# Substitutions in an antibody Fv against a polyketide cyclase

The target was a polyketide cyclase from Pseudomonadota. The site of interest spanned strand, loop and helix, with nonpolar side chains beside polar and acidic ones.

Target sequence: MKEETTFDFNMSALRVWSLISDLRGYARWHPIYRIAGDAERGAEMDVTWLLFKGDRKMTTQMVINRLTKPQLIGWQMGVKGFLTFDERYEIEPIANGVSIHHSVECRGIIGGLVGRMMRKGLRRTMRVQDAAFLALLRRQSRLPGRSMRHHRRPIKPPPPPPGAAND

Starting Fv: VH: QVQLVQSGAEVKKPGASVKVSCKAFGYTSTPYVIHWVRQAPGQGLEWVGWIFTDGGTTNYAQKFQGRVTMTRDTSISTAYMELSRLRSDDTAVYYCARSPFLPPSFQIWGQGTMVTVSS VL: DIQMTQSPSSVSASVGDRVTIACRASESVSKYLNWYQQRPGKAPQLLITAANNLQSGVPSRFSGSGSGTDFTLTINSLQPEDFATYYCQQTGIFPFTFGGGTKLEIK

This is the structural model for those sequences.
């Protein structure tokens, strides 16, 4: 069972890559995953899933099985042969930034039947993840880029009102 | 405290079937997995299969495919394992164990059910 | 299926000794290895999950280590109640398989 989403954002592929591939940094933005490793092809690490608003946690193996900078990152989570989730992000340059394709494929001996029963939950979970990533991208596009490194003043986390250091 | 209580010892002849029960006490239901593990006399632990209590999905070790059936009755919090076409090398203590869905850890075990297959 | 090899198959030791039991998987199971203690005539009891996480109520003299294919269980300052058989179990790749066991005998 596979679910897919696509959304566009006006940001360079390399900059989007730096955010999506910072796996340890997911703790600062990702609503579900807490990942204990770095993006290296074939790397194995723990992923902790925050379920039911964090009331329950589940830790499984995560294996980086696709890593082509700045175009593709993918991993397999869960327990091989039993229930796994193959997740990937594909970053395609377009005229005004990138198109980001996100997919999750559920596999395993129970993945077929359980996946059909869980399809609605998976779609909702992906929408929540995509909304959180989009929010991260918006925050990062408000911070001063390379050209704004010529700022003479330190950049602090912005307050919400207009006129905050847009750095 | 959560407990798993299994049915009593069974003596069977080759070719017969046996059905072992595993009843859960002392907890409110959340989805969980009941695993079945056997241990022949003087031998180690061997995984037989599992049943997911929500929906009754099962999976069996390859060597038991076609001979084992796992079921459950949620109204009485009981899981069952039936093994058919018994052979003398099926003589073992059969345990049920409760595990979280992922990752598996067999936290609560039944007391075991001795199944003896002899002519 | 993943083959789990335990060594030694048995060990005899005195109260107060340090004992180390090894477990090797035929391919990587990451950190997903559990340890169980089985006293004679009793069901197994879970001691350790994920290679090194002690279960609540397990004495601190028990510890586990390892990742990938090679794992160890260490019992520091062996006590009389530690007489049992110890099993490893991998839970990284289905089907979940047990090691052959290590029988610990107290002199």
């Amino acid at each position: 069972m596979k679910e897919e989403t696509t959304f566009d954002f006006n940001m360079s592929a390399l900059r989007v890559w730096s955010l999506i591939s910072d796996l340890r940094g997911y703790a600062r933005w990702h609503p579900i995953y807490r990942i204990a490793g770095d993006a290296e092809r074939g790397a194995e690490m723990d992923v902790t899933w925050l379920l039911f608003k964090g009331d329950r946690k589940m830790t499984t193996q995560m294996v980086i099985n696709r890593l082509t900078k700045p175009q593709l990152i993918g991993w397999q989570m869960g327990v091989k042969g039993f229930l796994t989730f193959d997740e990937r992000y594909e970053i395609e340059p377009i005229a005004n930034g990138v198109s980001i394709h996100h997919s999750v494929e559920c596999r395993g001996i129970i993945g077929g039947l359980v996946g059909r029963m869980m399809r609605k939950g998976l779609r909702r979970t992906m929408r929540v993840q995509d909304a959180a990533f989009l929010a991260l991208l918006r925050r990062q596009s408000r911070l001063p880029g390379r050209s704004m490194r010529h700022h003479r003043r330190p950049i602090k986390p912005p307050p919400p009102p207009p006129g905050a250091a847009n750095d | 405290q959560v407990q798993l209580v299994q049915s009593g010892a069974e003596v069977k002849k080759p070719g017969a079937s046996v059905k072992v029960s595993c009843k859960a006490f002392g907890y409110t239901s959340t989805p969980y997995v009941i695993h079945w593990v056997r241990q022949a006399p003087g031998q180690g632990l061997e995984w037989v299969g599992w049943i997911f209590t929500d929906g009754g999905t099962t999976n069996y070790a390859q060597k038991f495919q076609g001979r084992v059936t796992m079921t459950r009755d949620t109204s009485i919090s009981t899981a069952y394992m039936e093994l058919s076409r018994l052979r003398s090398d099926d003589t073992a203590v059969y345990y049920c164990a409760r595990s979280p869905f992922l990752p598996p850890s067999f936290q609560i075990w039944g007391q075991g059910t001795m199944v003896t297959v002899s002519s | 299926d993943i083959q789990m090899t335990q060594s030694p198959s048995s060990v005899s030791a005195s109260v107060g000794d340090r004992v180390t039991i090894a477990c090797r998987a035929s391919e990587s199971v990451s950190k997903y290895l559990n340890w169980y203690q089985q006293r004679p005539g009793k069901a197994p009891q879970l001691l350790i999950t994920a290679a090194n996480n002690l279960q609540s109520g397990v004495p601190s003299r028990f510890s586990g280590s390892g990742s990938g294919t090679d794992f160890t269980l260490t019992i520091n300052s062996l006590q009389p109640e530690d007489f049992a058989t110890y099993y490893c179990q991998q839970t990284g790749i289905f089907p979940f398989t047990f090691g052959g066991g290590t029988k610990l005998e107290i002199k």

Numbering is sequential along each chain, and residues marked VH or VL belong to the antibody. All structures and outcomes were predicted, not measured. The starting Fv, which had no reliably modelled pose, was the first reference, and only a better-ranked variant could replace a reference.

## Step 1: VH Leu102Asp, VL Tyr32Thr

VH Leu102Asp in CDR-H3 and VL Tyr32Thr in CDR-L1 together lowered predicted affinity. One put a charge in place of a nonpolar side chain and the other removed a ring, but neither design had dependable contacts to explain the loss.

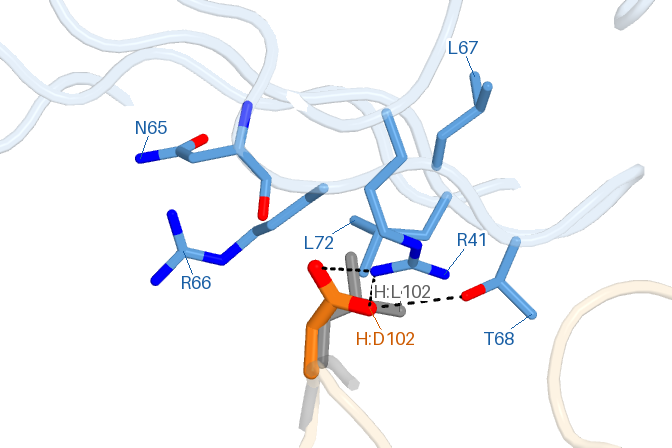
VH Leu102Asp, with the old side chain gray, the new one orange, and target residues including Arg41, Arg66 and Leu67 blue. Throughout, dashed lines are the polar contacts of just the one model drawn; the text counts only contacts that most of the models share.

## Step 2: VH Thr57Val

With VH Thr57Val in CDR-H2, the design ranked about the same and was not kept. Valine preserved threonine's branched shape while trading its hydroxyl for a methyl, and the pose stayed uncertain.

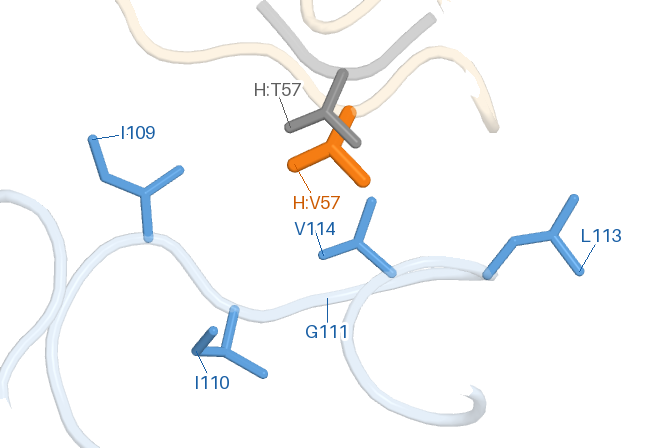
VH Thr57Val with target Ile109, Ile110 and Leu113.

## Step 3: VH Leu102Ile, VL Gly92Met

Pairing VH Leu102Ile with VL Gly92Met in CDR-L3 gave a poorer predicted binder. Branching nearer the backbone or added bulk at the glycine may have hindered the loops, though no trustworthy pose supported either reading.

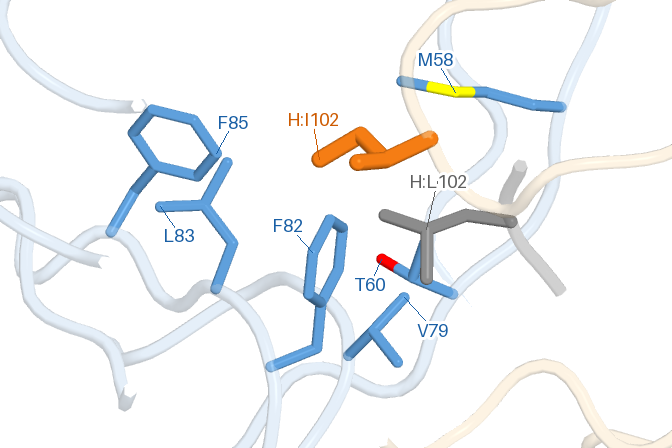
VH Leu102Ile with target Met58, Val79 and Leu83.

## Step 4: VL Tyr32Arg, Gly92Phe, Phe94Leu

VL Tyr32Arg, Gly92Phe and Phe94Leu left predicted affinity essentially unchanged, so the reference stood. Adding a charge to CDR-L1 and relocating a ring within CDR-L3 did not settle the pose.

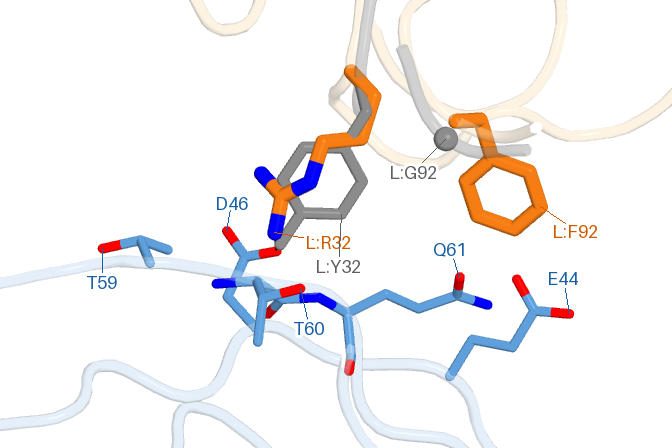
VL Tyr32Arg and Gly92Phe with target Glu44, Asp46 and Gln61.

## Step 5: VH Asn59Ile, VH Leu102Tyr, VL Tyr32His

The combination of VH Asn59Ile in CDR-H2, VH Leu102Tyr and VL Tyr32His ranked worse. Size and polarity changed in three loops at once, and the uncertain structure pointed to no single cause.

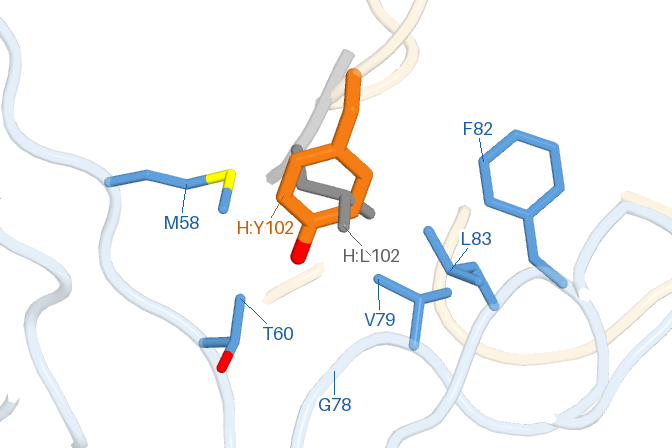
VH Leu102Tyr with target Met58, Val79 and Phe82.

## Step 6: VH Asn59Thr

With VH Asn59Thr alone, predicted affinity rose sharply, and the variant became the reference. A well-defined pose emerged, in which the threonine rested against target Phe82. Its methyl group probably suited that ring better than asparagine's polar amide.

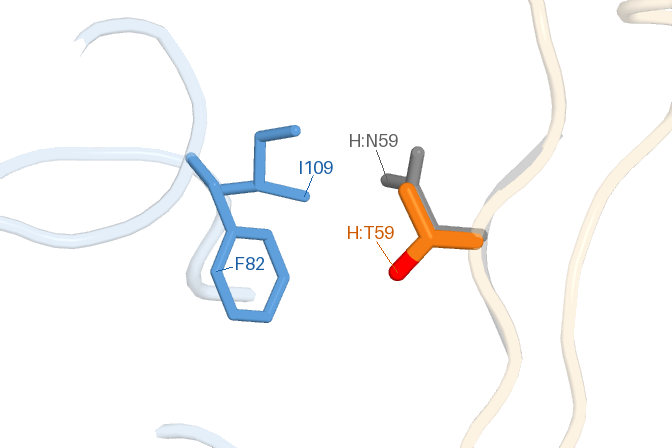
VH Asn59Thr with target Phe82 and Ile109.

## Step 7: VH Phe101Leu

VH Phe101Leu in CDR-H3 ranked far worse. The phenylalanine had lain against target Met58 and Phe82, whereas the smaller leucine met Phe82 and Leu83 in a shifted pose. CDR-H2 gained contacts with target Ile109, Leu113 and Met117, but VH Pro31 left target Arg56, and VH Leu102 lost its backbone hydrogen bond to target Thr59. The gains apparently did not cover the losses.

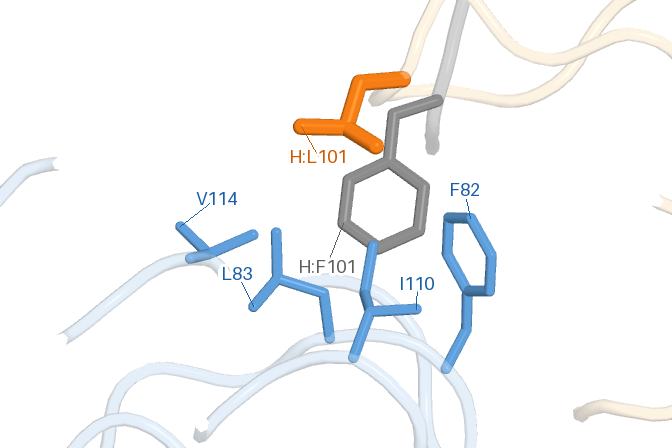
VH Phe101Leu with target Phe82, Leu83 and Ile110.

## Step 8: VH Thr57Ile, VH Leu102Phe, VL Phe94Ser

VH Thr57Ile, VH Leu102Phe and VL Phe94Ser made a much poorer predicted binder, with no reliable pose. In the reference, VH Thr57 had no stable contact, but VH Leu102 nestled among target Met58, Thr60 and Val79. VL Phe94 covered target Gly81, Phe82 and Ile109 and shared a backbone hydrogen bond with Lys80. Crowding at VH 102 or lost nonpolar surface at VL 94 could have been responsible.

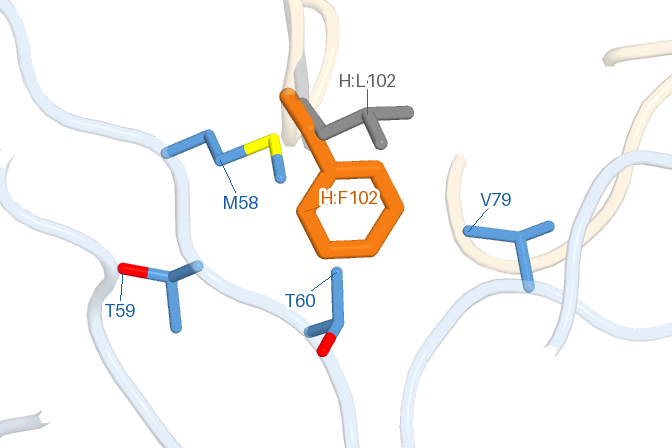
VH Leu102Phe with target Met58, Thr60 and Val79.

## Step 9: VH Thr59Asn, VL Ile93Thr

When VH Thr59Asn accompanied VL Ile93Thr in CDR-L3, predicted affinity fell steeply. VL 93 still touched target Lys80, but VH 59 gave up target Phe82 and only grazed Ile109. The pose moved, breaking the backbone hydrogen bond from VH Leu102 to target Thr59. Given step 6, the return to asparagine was the likelier cause.

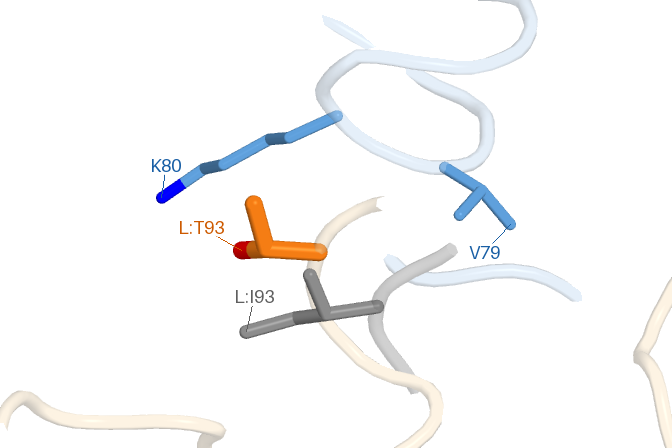
VL Ile93Thr with target Val79 and Lys80.

## Step 10: VH Leu102Gly, VL Tyr32Asn

The variant with VH Leu102Gly and VL Tyr32Asn ranked far worse and could not be placed with confidence. Glycine offered nothing to replace the leucine's packing. The tyrosine had hydrogen-bonded to target Asp46 and to the backbone of Thr60 and Gln61, a span probably beyond the shorter asparagine.

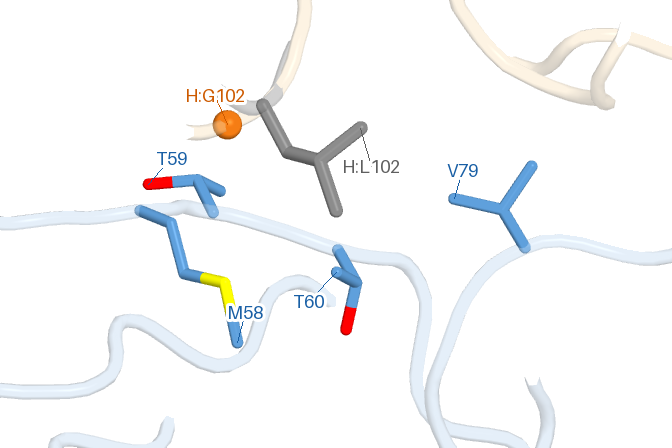
VH Leu102Gly with target Met58, Thr60 and Val79.

## Step 11: VL Ser30Asn, Tyr32Lys, Phe94Ser

After VL Ser30Asn, Tyr32Lys and Phe94Ser, predicted affinity decreased greatly and the pose became uncertain. VL Ser30 had only brushed target Gln61, so the two lost rings, which had lain against target Gln61 and Phe82, were the more plausible explanation.

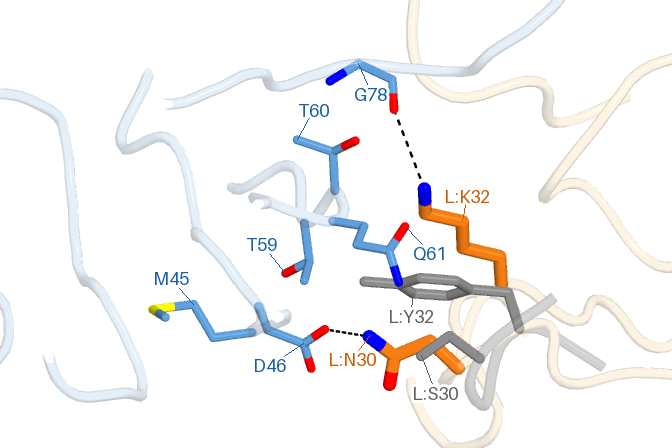
VL Tyr32Lys and Ser30Asn with target Asp46, Thr60 and Gln61.

## Step 12: VL Phe94Met

On its own, VL Phe94Met yielded a far poorer predicted binder, without a settled pose. Methionine is nonpolar but flexible, and in this background it apparently could not stand in for a flat ring against target Gly81, Phe82 and Ile109.

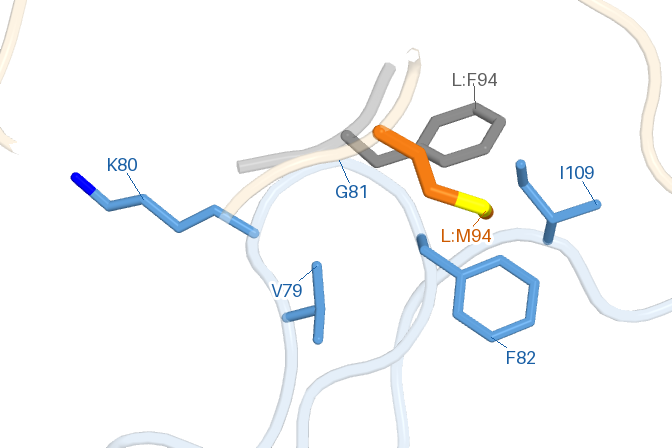
VL Phe94Met with target Gly81, Phe82 and Ile109.

## Step 13: VH Phe101Leu, VL Ile93Gln, VL Phe94Met

Together, VH Phe101Leu, VL Ile93Gln and VL Phe94Met ranked better, and all three entered the reference. The pose shifted, and VH 101 exchanged target Met58 and Phe82 for Leu83 and Ile110. VL 93 released target Lys80, while VL 94 retained only Phe82. The contact with target Arg56 and the backbone bond to target Thr59 were lost, but VH Pro31 reached target Met117 and VH Trp50 met target Ile109 and Ile110.

Two of these substitutions had each ranked far worse alone. In combination they may have allowed a different fit toward the helix, although the glutamine's part was not isolated.

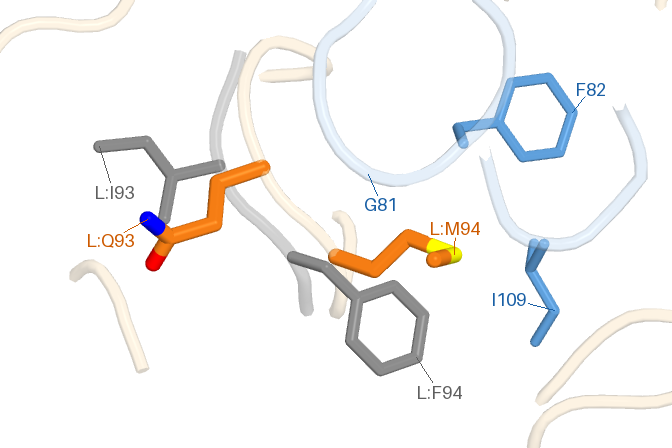
VL Phe94Met and Ile93Gln with target Gly81, Phe82 and Ile109.

## Step 14: VH Gln107Asp, VL Gly92Lys

With VH Gln107Asp in CDR-H3 and VL Gly92Lys, predicted affinity fell. VH 107 had no lasting target contact in either form. The glycine had skimmed target Val79 and Lys80, whereas the lysine formed a salt bridge with target Glu44. Some packing was gained on target Val79 and Phe82, but VH Leu102 left target Thr60, VL Lys31 left target Gln61, and VL Tyr32 lost its hydrogen bond to the target Gly78 backbone. The new ion pair may not have repaid those losses.

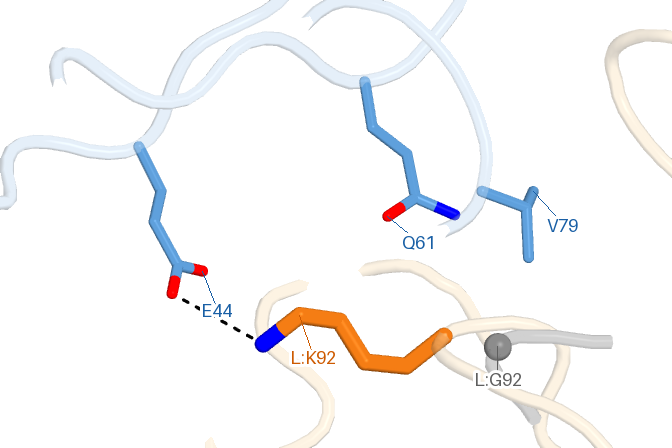
VL Gly92Lys with target Glu44, Gln61 and Val79.

## Step 15: VH Asp54Pro, VL Gln93Arg

VH Asp54Pro in CDR-H2 and VL Gln93Arg increased predicted affinity, and both were kept. VH 54 lay against target Met117 before and after, VL 93 still had no stable partner, and VH Thr57 lost touch with target Ile110. These contacts did not explain the gain. Nonpolar proline may have suited the methionine better than a carboxylate did, but neither substitution was tested alone.

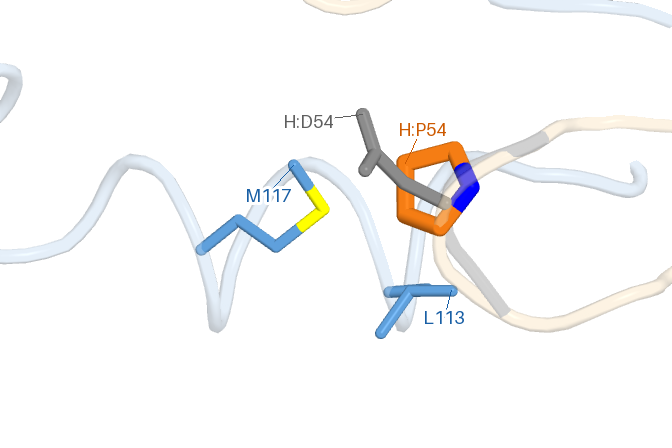
VH Asp54Pro with target Leu113 and Met117.

## The resulting Fv

The step 15 variant was the best overall, ranking far above the start with a confidently modelled interface. It differed from the start by VH Asp54Pro, Asn59Thr and Phe101Leu and by VL Ile93Arg and Phe94Met.

Final Fv: VH: QVQLVQSGAEVKKPGASVKVSCKAFGYTSTPYVIHWVRQAPGQGLEWVGWIFTPGGTTTYAQKFQGRVTMTRDTSISTAYMELSRLRSDDTAVYYCARSPLLPPSFQIWGQGTMVTVSS VL: DIQMTQSPSSVSASVGDRVTIACRASESVSKYLNWYQQRPGKAPQLLITAANNLQSGVPSRFSGSGSGTDFTLTINSLQPEDFATYYCQQTGRMPFTFGGGTKLEIK

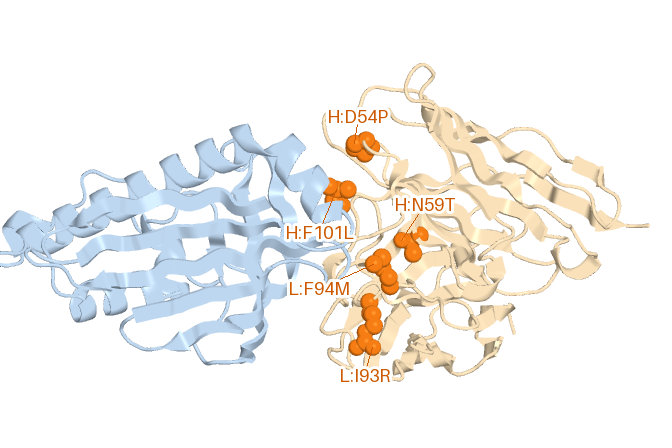
The whole final complex, with the target pale blue, the Fv pale orange and side chains that differ from the start as orange spheres.

## What the predictions favored

The predictions favored a nonpolar surround for target Phe82, supplied by VH Val33, Trp50 and Pro104 and by VL Met94 and Phe96. Leucines at VH 101 and 102 extended that packing across target Val79, Leu83 and Phe85. Aromatic VH Trp50 and Phe52, with prolines at VH 31 and 54, covered the target's nonpolar face from Ile109 to Met117.

The polar edge called for hydrogen bonds and complementary charge. VL Ser30 paired with target Glu44, VL Lys31 with target Asp46, and VL Tyr32 with the target backbone at Gln61 and Gly78. At VH 59, threonine was strongly preferred to asparagine, although it was not among the final contacts.

The predictions discouraged replacing VH Leu102 or VL Tyr32, enlarging VL Gly92, or placing serine at VL 94. No such variant improved on its reference, though each carried other substitutions too. Leucine at VH 101 and methionine at VL 94 were favored only together, alongside a change at VL 93, and neither was favored singly.